A binder for this site on an Orientia iron-sulfur cluster assembly transcription regulation factor faces a mixed surface. Aliphatic and aromatic side chains lie among hydroxyls, charges and exposed loop backbone, so covering the oily groups risks stripping water from polar ones that then need new partners.

The target sequence is: MILTTKSKYAVMGVLDIASRESSKPAKLFEIAKRQNIALNYLEQLFNKLKNKGIVKSVKGPNGGYLLSCDIKKTTINDIIFAVEEKIQITRCNNSKGCLALNIRCTAHYLWEELEYKIKHYFSEISLDDIISGKVKSQALRARSLRLN

The starting design, a helical minibinder of 73 residues, is: NNHHEDLLEMERLIADFLYKYQLMMREMEILGREGDGDGMMAVDDEIEREMERFKEAMDAVEERMEKKKKKNN

All structures and binding effects described here come from computation rather than measurement. Each mutant is made from the best design so far, the current lead, and its substitutions carry forward only if it becomes the new lead.

M10F/L18Y alters the binder's first helix, where Met10 grazes target Ala107 and Leu18 rests on target Trp111. The predicted binding outlook is neutral. Phe10 packs against target Ala107 while Tyr18 lies on target Ile2, perhaps exchanging one hydrophobic contact for another of similar worth.

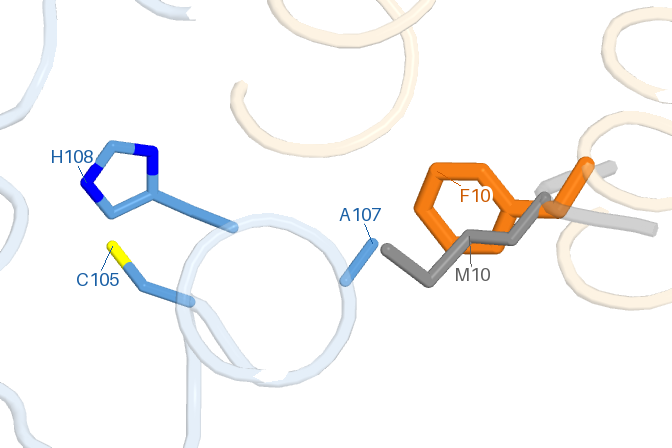
M10F beside target Cys105, Ala107 and His108, with the old side chain gray, the new one orange and target residues blue. These views use one predicted model apiece and draw its polar contacts as dashes; the text counts only contacts that most of the models share.

D36L/G37Q/M40I/E56S replaces binder Met40, which lies against target Tyr9, Ala38 and Tyr41, and three residues with little or no contact. Predicted affinity would seem to stay where it was. The binder adopts a different pose, with Ile40 on target Ile103, so this says little about isoleucine in the original setting.

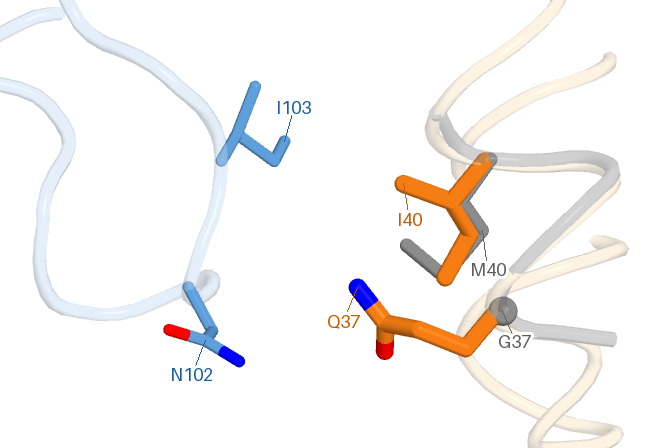
M40I and G37Q near target Asn102 and Ile103, with the old binder laid onto the new pose.

M28G removes a first-helix side chain that presses on target Thr5, Tyr9 and Tyr41. This mutant is predicted to outbind the current lead and takes its place. Gly28 only brushes the target, but the pose shifts: binder Met25 and Asp44 reach target Thr4, and Asp44 gains a hydrogen bond to the backbone of target Thr5. The methionine's bulk may have prevented this seating.

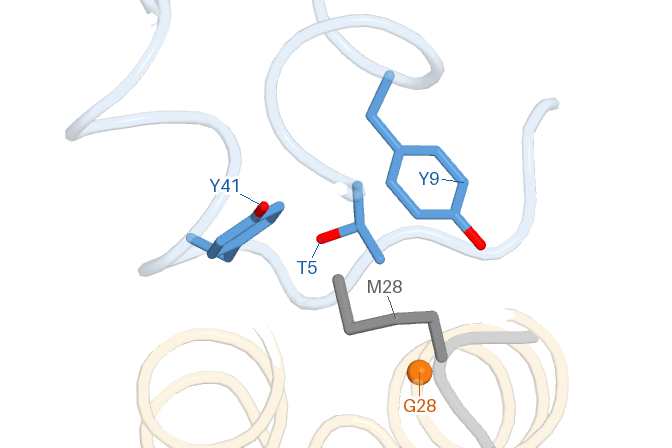
M28G beside target Thr5, Tyr9 and Tyr41.

L8E/M25Q/G28M/K55M restores that methionine and changes binder Met25, which covers target Thr4 and Thr5. Binder Lys55 skims target Met1, Ile89 and Glu115, and Leu8 has no lasting partner. If these substitutions are made, the binder is expected to bind far worse. No reliable pose emerges; renewed bulk at 28 and added polarity at 25 are both plausible causes.

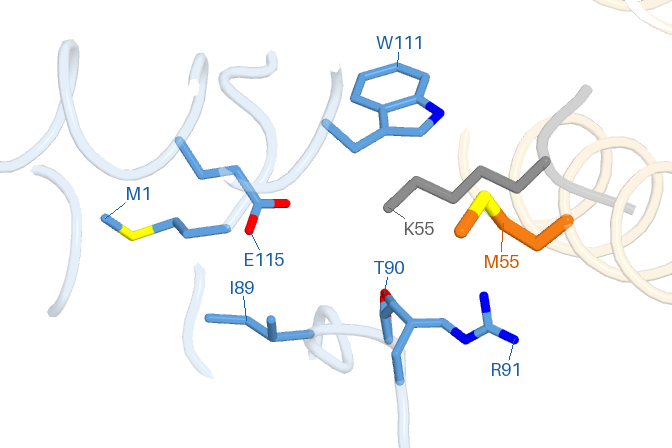
K55M among target Met1, Ile89, Trp111 and Glu115.

R33Y/D44W/K55G/E66N replaces binder Asp44, which hydrogen-bonds to target Thr5 and Tyr41, and Arg33, which leans on target Asn36; the other two touch only lightly. Following these changes, modelled binding is much weaker, and the binder cannot be placed with confidence. Tryptophan probably cannot fill the small carboxylate's polar niche, though glycine may also loosen the second helix.

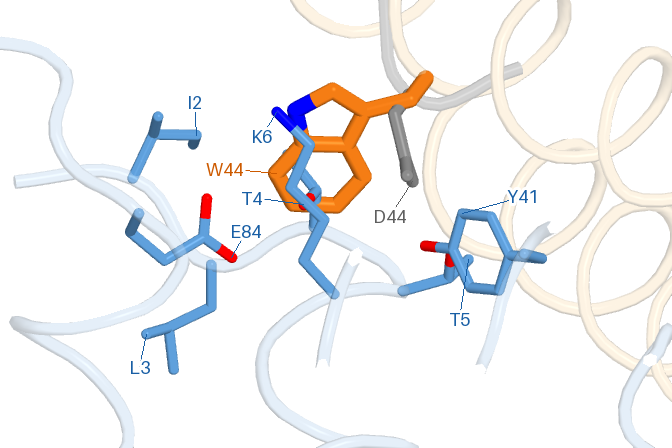
D44W laid onto the earlier pose, near target Thr4, Thr5, Lys6 and Tyr41.

D59S/E62I removes two acids from the second helix: Asp59 grazes target His108, while Glu62 hydrogen-bonds to it and lies against target Arg104. The computed effect on binding is strongly positive, and the mutant becomes the current lead. In a shifted pose, Ser59 hydrogen-bonds to target Trp111, Ile62 covers target Ala107, and binder Lys55 settles on the same tryptophan. Uncharged residues seem to suit this largely nonpolar target helix, although the two contributions cannot be separated.

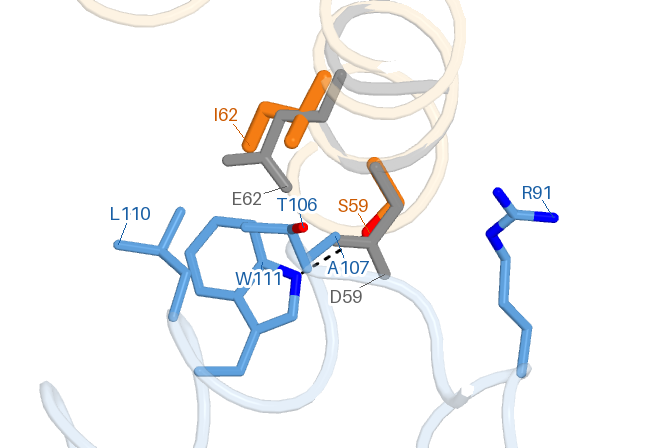
E62I and D59S near target Ala107, Leu110 and Trp111, with the old binder laid onto the new pose.

V43L/M51I changes binder Val43, barely in reach of target Thr5, and Met51, which rests on target Ile2. The outlook for binding is computed to be neutral. Leu43 remains marginal and Ile51 only skims target Ile2 and Leu3, suggesting that the methionine contributes little here.

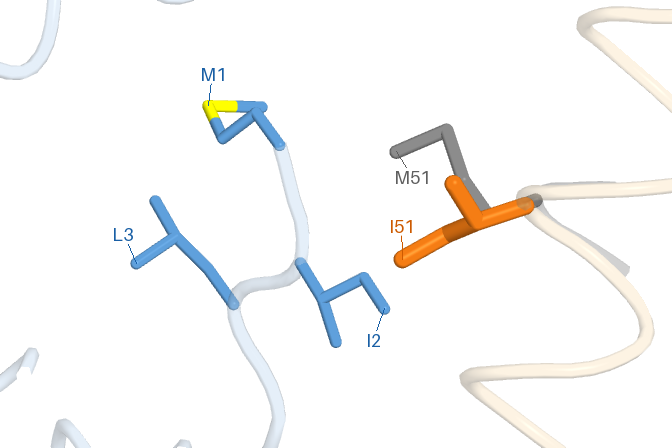
M51I beside target Met1, Ile2 and Leu3.

Y21M/R33Q/E56R/K70W replaces binder Tyr21, hydrogen-bonded to the backbone of target Leu3, together with Arg33 on target Asn36 and two residues outside the interface. It would seem to leave predicted affinity far lower. With no dependable pose, the cause is uncertain, but methionine lacks the hydroxyl with which tyrosine can satisfy exposed backbone.

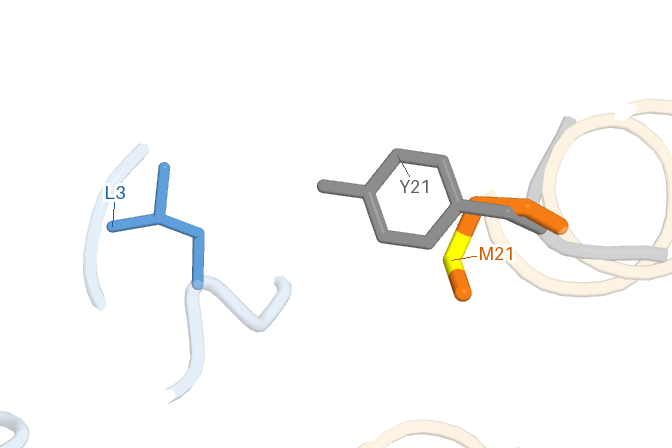
Y21M laid onto the earlier pose, beside target Leu3.

S59N/E66A changes binder Ser59, the hydrogen-bond partner of target Trp111, and Glu66, which brushes target Thr106. In the prediction, this binder matches the current lead. Asn59 keeps the bond and Ala66 meets target Ile103, so position 59 appears to accept more than one small polar residue.

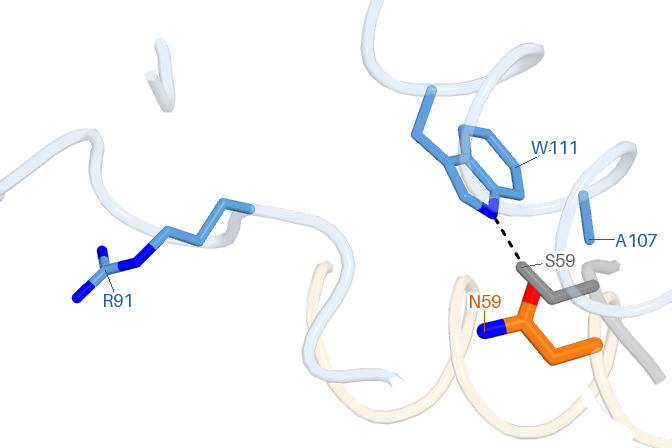
S59N near target Arg91, Ala107 and Trp111.

G32S/E48Y/M51W/E66A spans both helices. Binder Gly32 lightly touches the target loop from Asn36 to Ala38, and Glu66 grazes target Thr106. Binder Glu48 and Met51 both lie on target Ile2, with Glu48 near the like charge of target Glu84. With these substitutions the binder is expected to bind better, and all four pass into the current lead.

Ser32 hydrogen-bonds to the backbone of target Asn36 and Ala38 and contacts target Tyr9. Tyr48 spreads over target Ile2, Thr4, Glu85 and Ile87, hydrogen-bonding to Glu84 and the Glu85 backbone. Trp51 bridges target Ile2 and Leu114, while Ala66 makes no steady contact. Relief of charge repulsion, new hydrogen bonds and broader aromatic packing may all contribute.

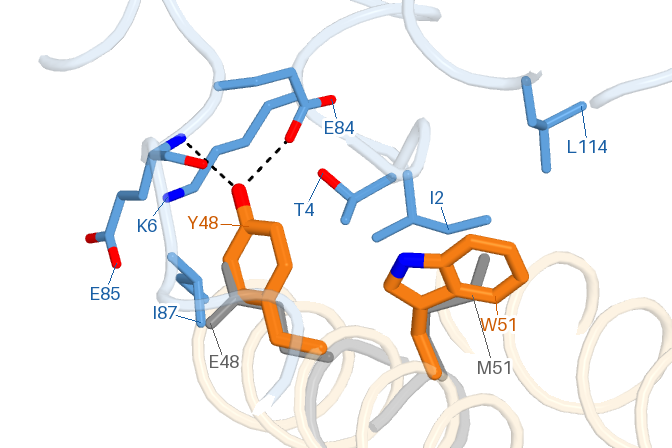
E48Y and M51W among target Ile2, Thr4, Glu84, Glu85, Ile87 and Leu114.

E52D shortens a binder side chain lying against target Ile87 and Ile89. Following this change, the binder is predicted to bind about as strongly as before. Asp52 loses hold of both, so that packing is probably worth little, though a new backbone hydrogen bond between binder Ser32 and target Ala38 could compensate.

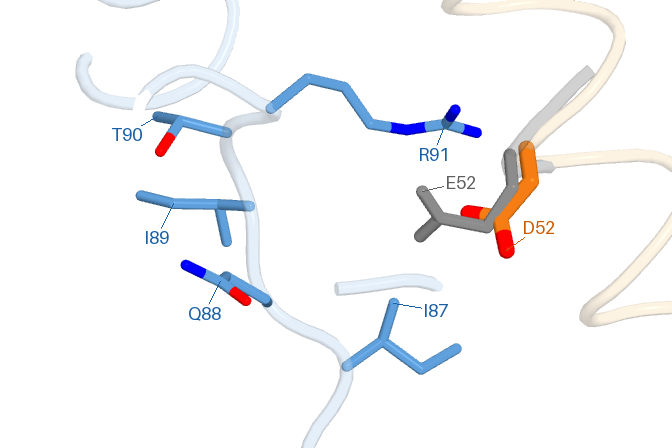
E52D beside the target stretch from Ile87 to Arg91.

E52A/I62V trims the same glutamate along with binder Ile62, which covers target Thr106 and Ala107. The modelled effect is neutral. Ala52 falls out of contact, Val62 keeps both partners, and binder Trp51 reaches target Trp111. A smaller branched hydrophobe apparently suffices at 62.

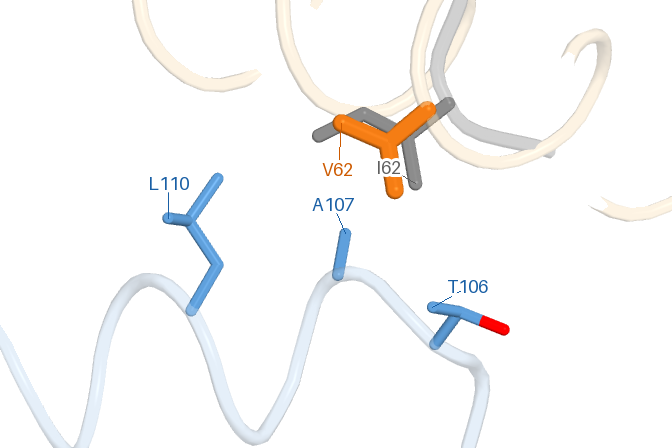
I62V beside target Thr106, Ala107 and Leu110.

F17I/D44N/W51Y/S59P alters binder Phe17 and Trp51, both on target Ile2, as well as the hydrogen-bonding Asp44 and Ser59. The predicted outlook is strongly negative, with no trustworthy pose. Proline may disrupt the second helix, and asparagine gives up the negative charge beside target Lys6, but neither is tested alone.

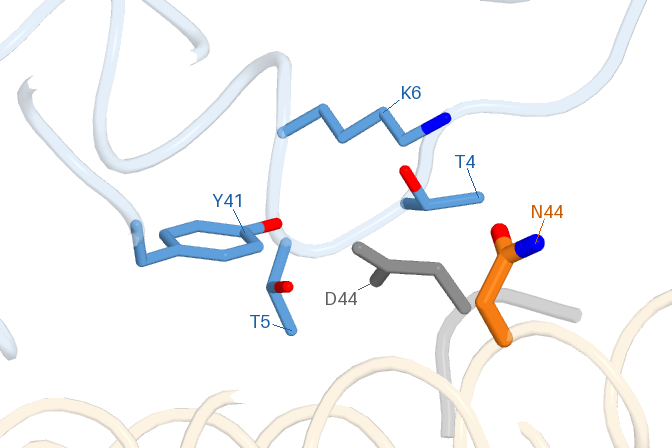
D44N laid onto the earlier pose, near target Thr4, Thr5, Lys6 and Tyr41.

I30E/M41N/E56A/S59T changes binder Met41, on target Tyr41 and Gln44, and Ser59, bonded to target Trp111, plus two residues without steady contacts. Computed affinity appears essentially unchanged. Asn41 stays on the tyrosine and hydrogen-bonds to the glutamine, while Thr59 retains the tryptophan bond and adds target Ala107. These contacts may offset packing lost at binder Glu52 and Ile62.

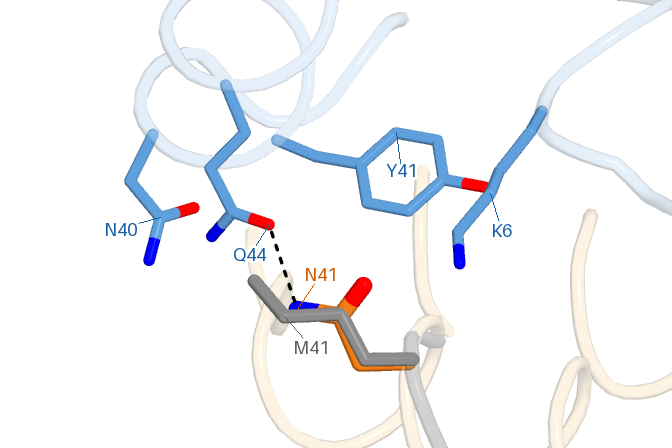
M41N near target Lys6, Asn40, Tyr41 and Gln44.

S32L replaces the binder serine that bonds to the backbone of target Asn36 and Ala38. The mutant is predicted to underperform the current lead by a wide margin. Leu32 packs against target Tyr9, Ile37 and Tyr41 and makes a main-chain bond to Ala38, but the bond to Asn36 disappears, as does that from binder Asp44 to the target Thr5 backbone. Extra hydrophobic contact seemingly cannot repay losing the hydroxyl and disturbing the nearby fit.

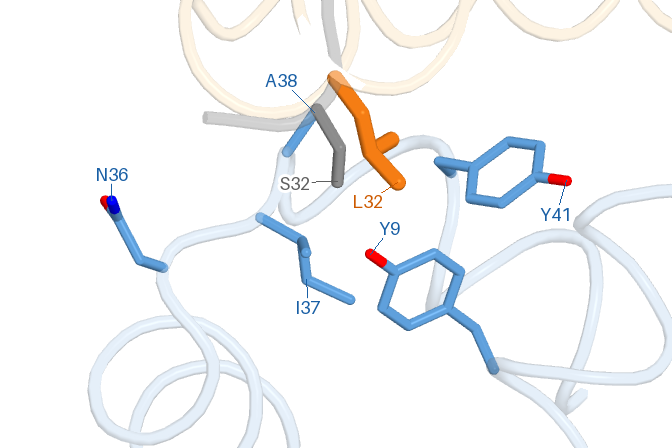
S32L among target Tyr9, Asn36, Ile37, Ala38 and Tyr41.

S32L/G37Y/M40I/I62L combines that substitution with changes at binder Gly37, which skirts target Ala38, Asn40 and Tyr41; Met40, on target Tyr9 and Tyr41; and Ile62, on target Thr106 and Ala107. If all are made, binding is expected to be far worse. No clear pose results. Leu32 could account for the loss by itself, so the other substitutions cannot be judged.

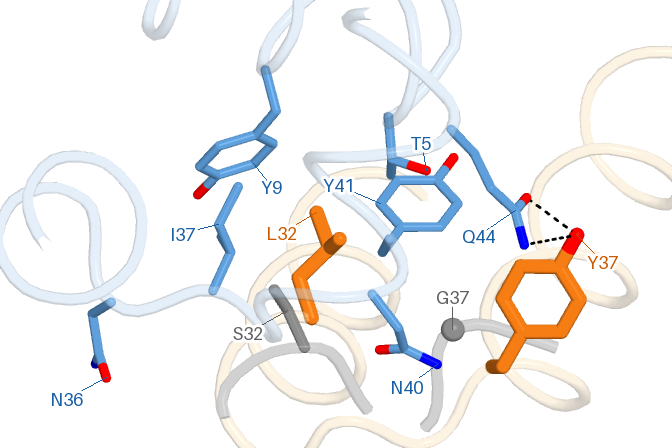
S32L and G37Y near target Tyr9, Asn36, Asn40 and Tyr41.

M25T shortens the binder side chain covering target Thr4 and Thr5. Following this substitution, predicted binding is weaker. Thr25 has no lasting contact, which suggests that methionine's flexible reach matters here.

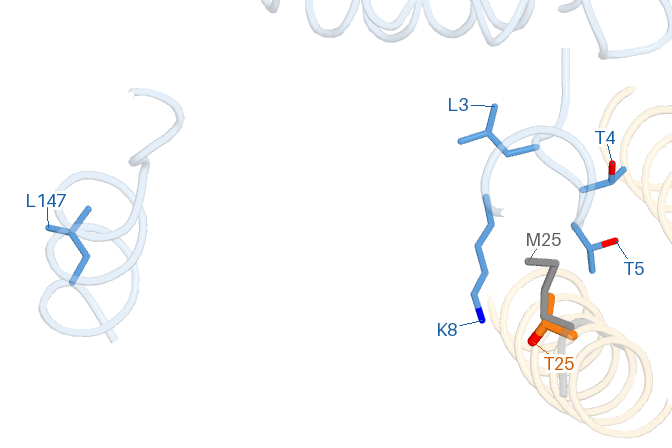
M25T near target Leu3, Thr4, Thr5 and Lys8.

M25W/R33Q/W51V/M58Y changes that methionine together with binder Arg33, now only grazing target Asn36; Trp51, on target Ile2 and Leu114; and Met58, on target Trp111. The computed effect is strongly negative. Trp25 adds target Lys8, Gln33 packs against target Asn36 and Tyr58 adds target Leu110, yet Val51 misses Leu114, and binder Phe17 and Tyr21 leave Ile2. Thinner packing around target Ile2 probably outweighs the additions.

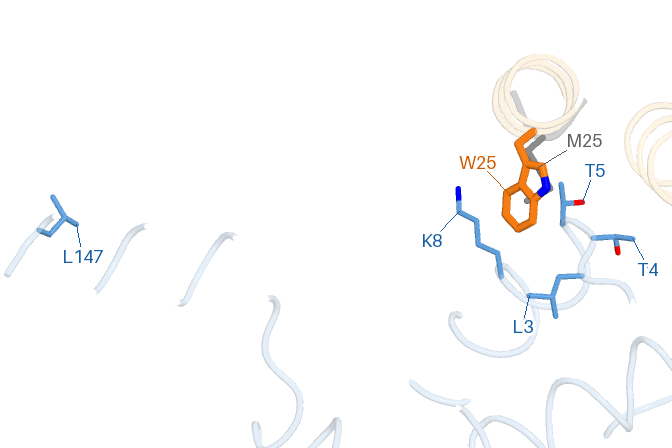
M25W near target Leu3, Thr4, Thr5 and Lys8.

D38N/I47T/K55S/I62V alters binder Asp38, which brushes target Asn40; Ile47, on target Ile2 and Thr4; Lys55, on target Trp111; and Ile62, on target Thr106 and Ala107. The modelled outlook is strongly negative, and no pose is well defined. Since Val62 is tolerated in an earlier mutant, lost nonpolar surface at 47 or 55 is the likelier cause.

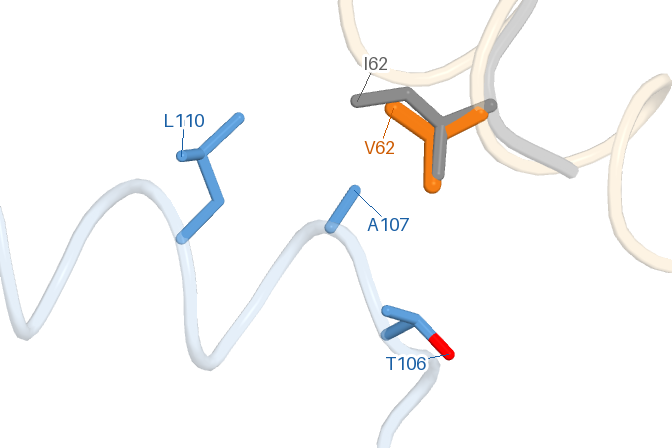
I62V laid onto the earlier pose, beside target Thr106, Ala107 and Leu110.

The best design overall carries M28G/G32S/E48Y/M51W/D59S/E62I/E66A. Its interface is confidently modelled, and it is predicted to bind far better than the starting design.

Its sequence is: NNHHEDLLEMERLIADFLYKYQLMMREGEILSREGDGDGMMAVDDEIYREWERFKEAMSAVIERMAKKKKKNN

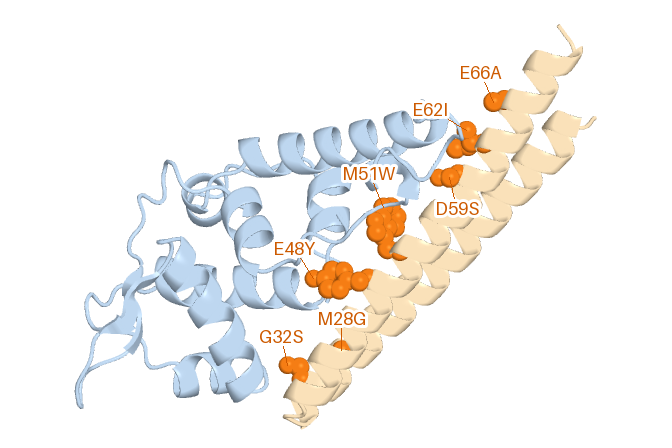
The final complex, with the target pale blue, the binder pale orange and side chains that differ from the start as orange spheres.

The predictions favor a binder that surrounds target Ile2 with aromatic and aliphatic side chains, here Phe17, Tyr21, Ile47, Tyr48 and Trp51, and reaches target Thr4 and Thr5 with a flexible Met25, while staying small at 28. They also favor well-placed polar partners: binder Asp44 for target Thr5 and Tyr41, Ser32 for the backbone of target Asn36 and Ala38, and tyrosines at 21 and 48 for the target's Leu3 backbone and Glu84. Along the target helix bearing Ala107 and Trp111, they favor a small neutral hydrogen-bonding residue at binder position 59, isoleucine or valine at 62, and cover for the indole from Phe54, Lys55 and Met58. Binder positions 41 and 52 appear more forgiving.

The clearest things to avoid, each shown by a single substitution, are methionine's bulk at 28, leucine at 32 and a short threonine at 25. Combined substitutions argue less directly against acids at 48, 59 and 62, against replacing Asp44 or Tyr21, against proline within a helix, and against thinning the packing around target Ile2.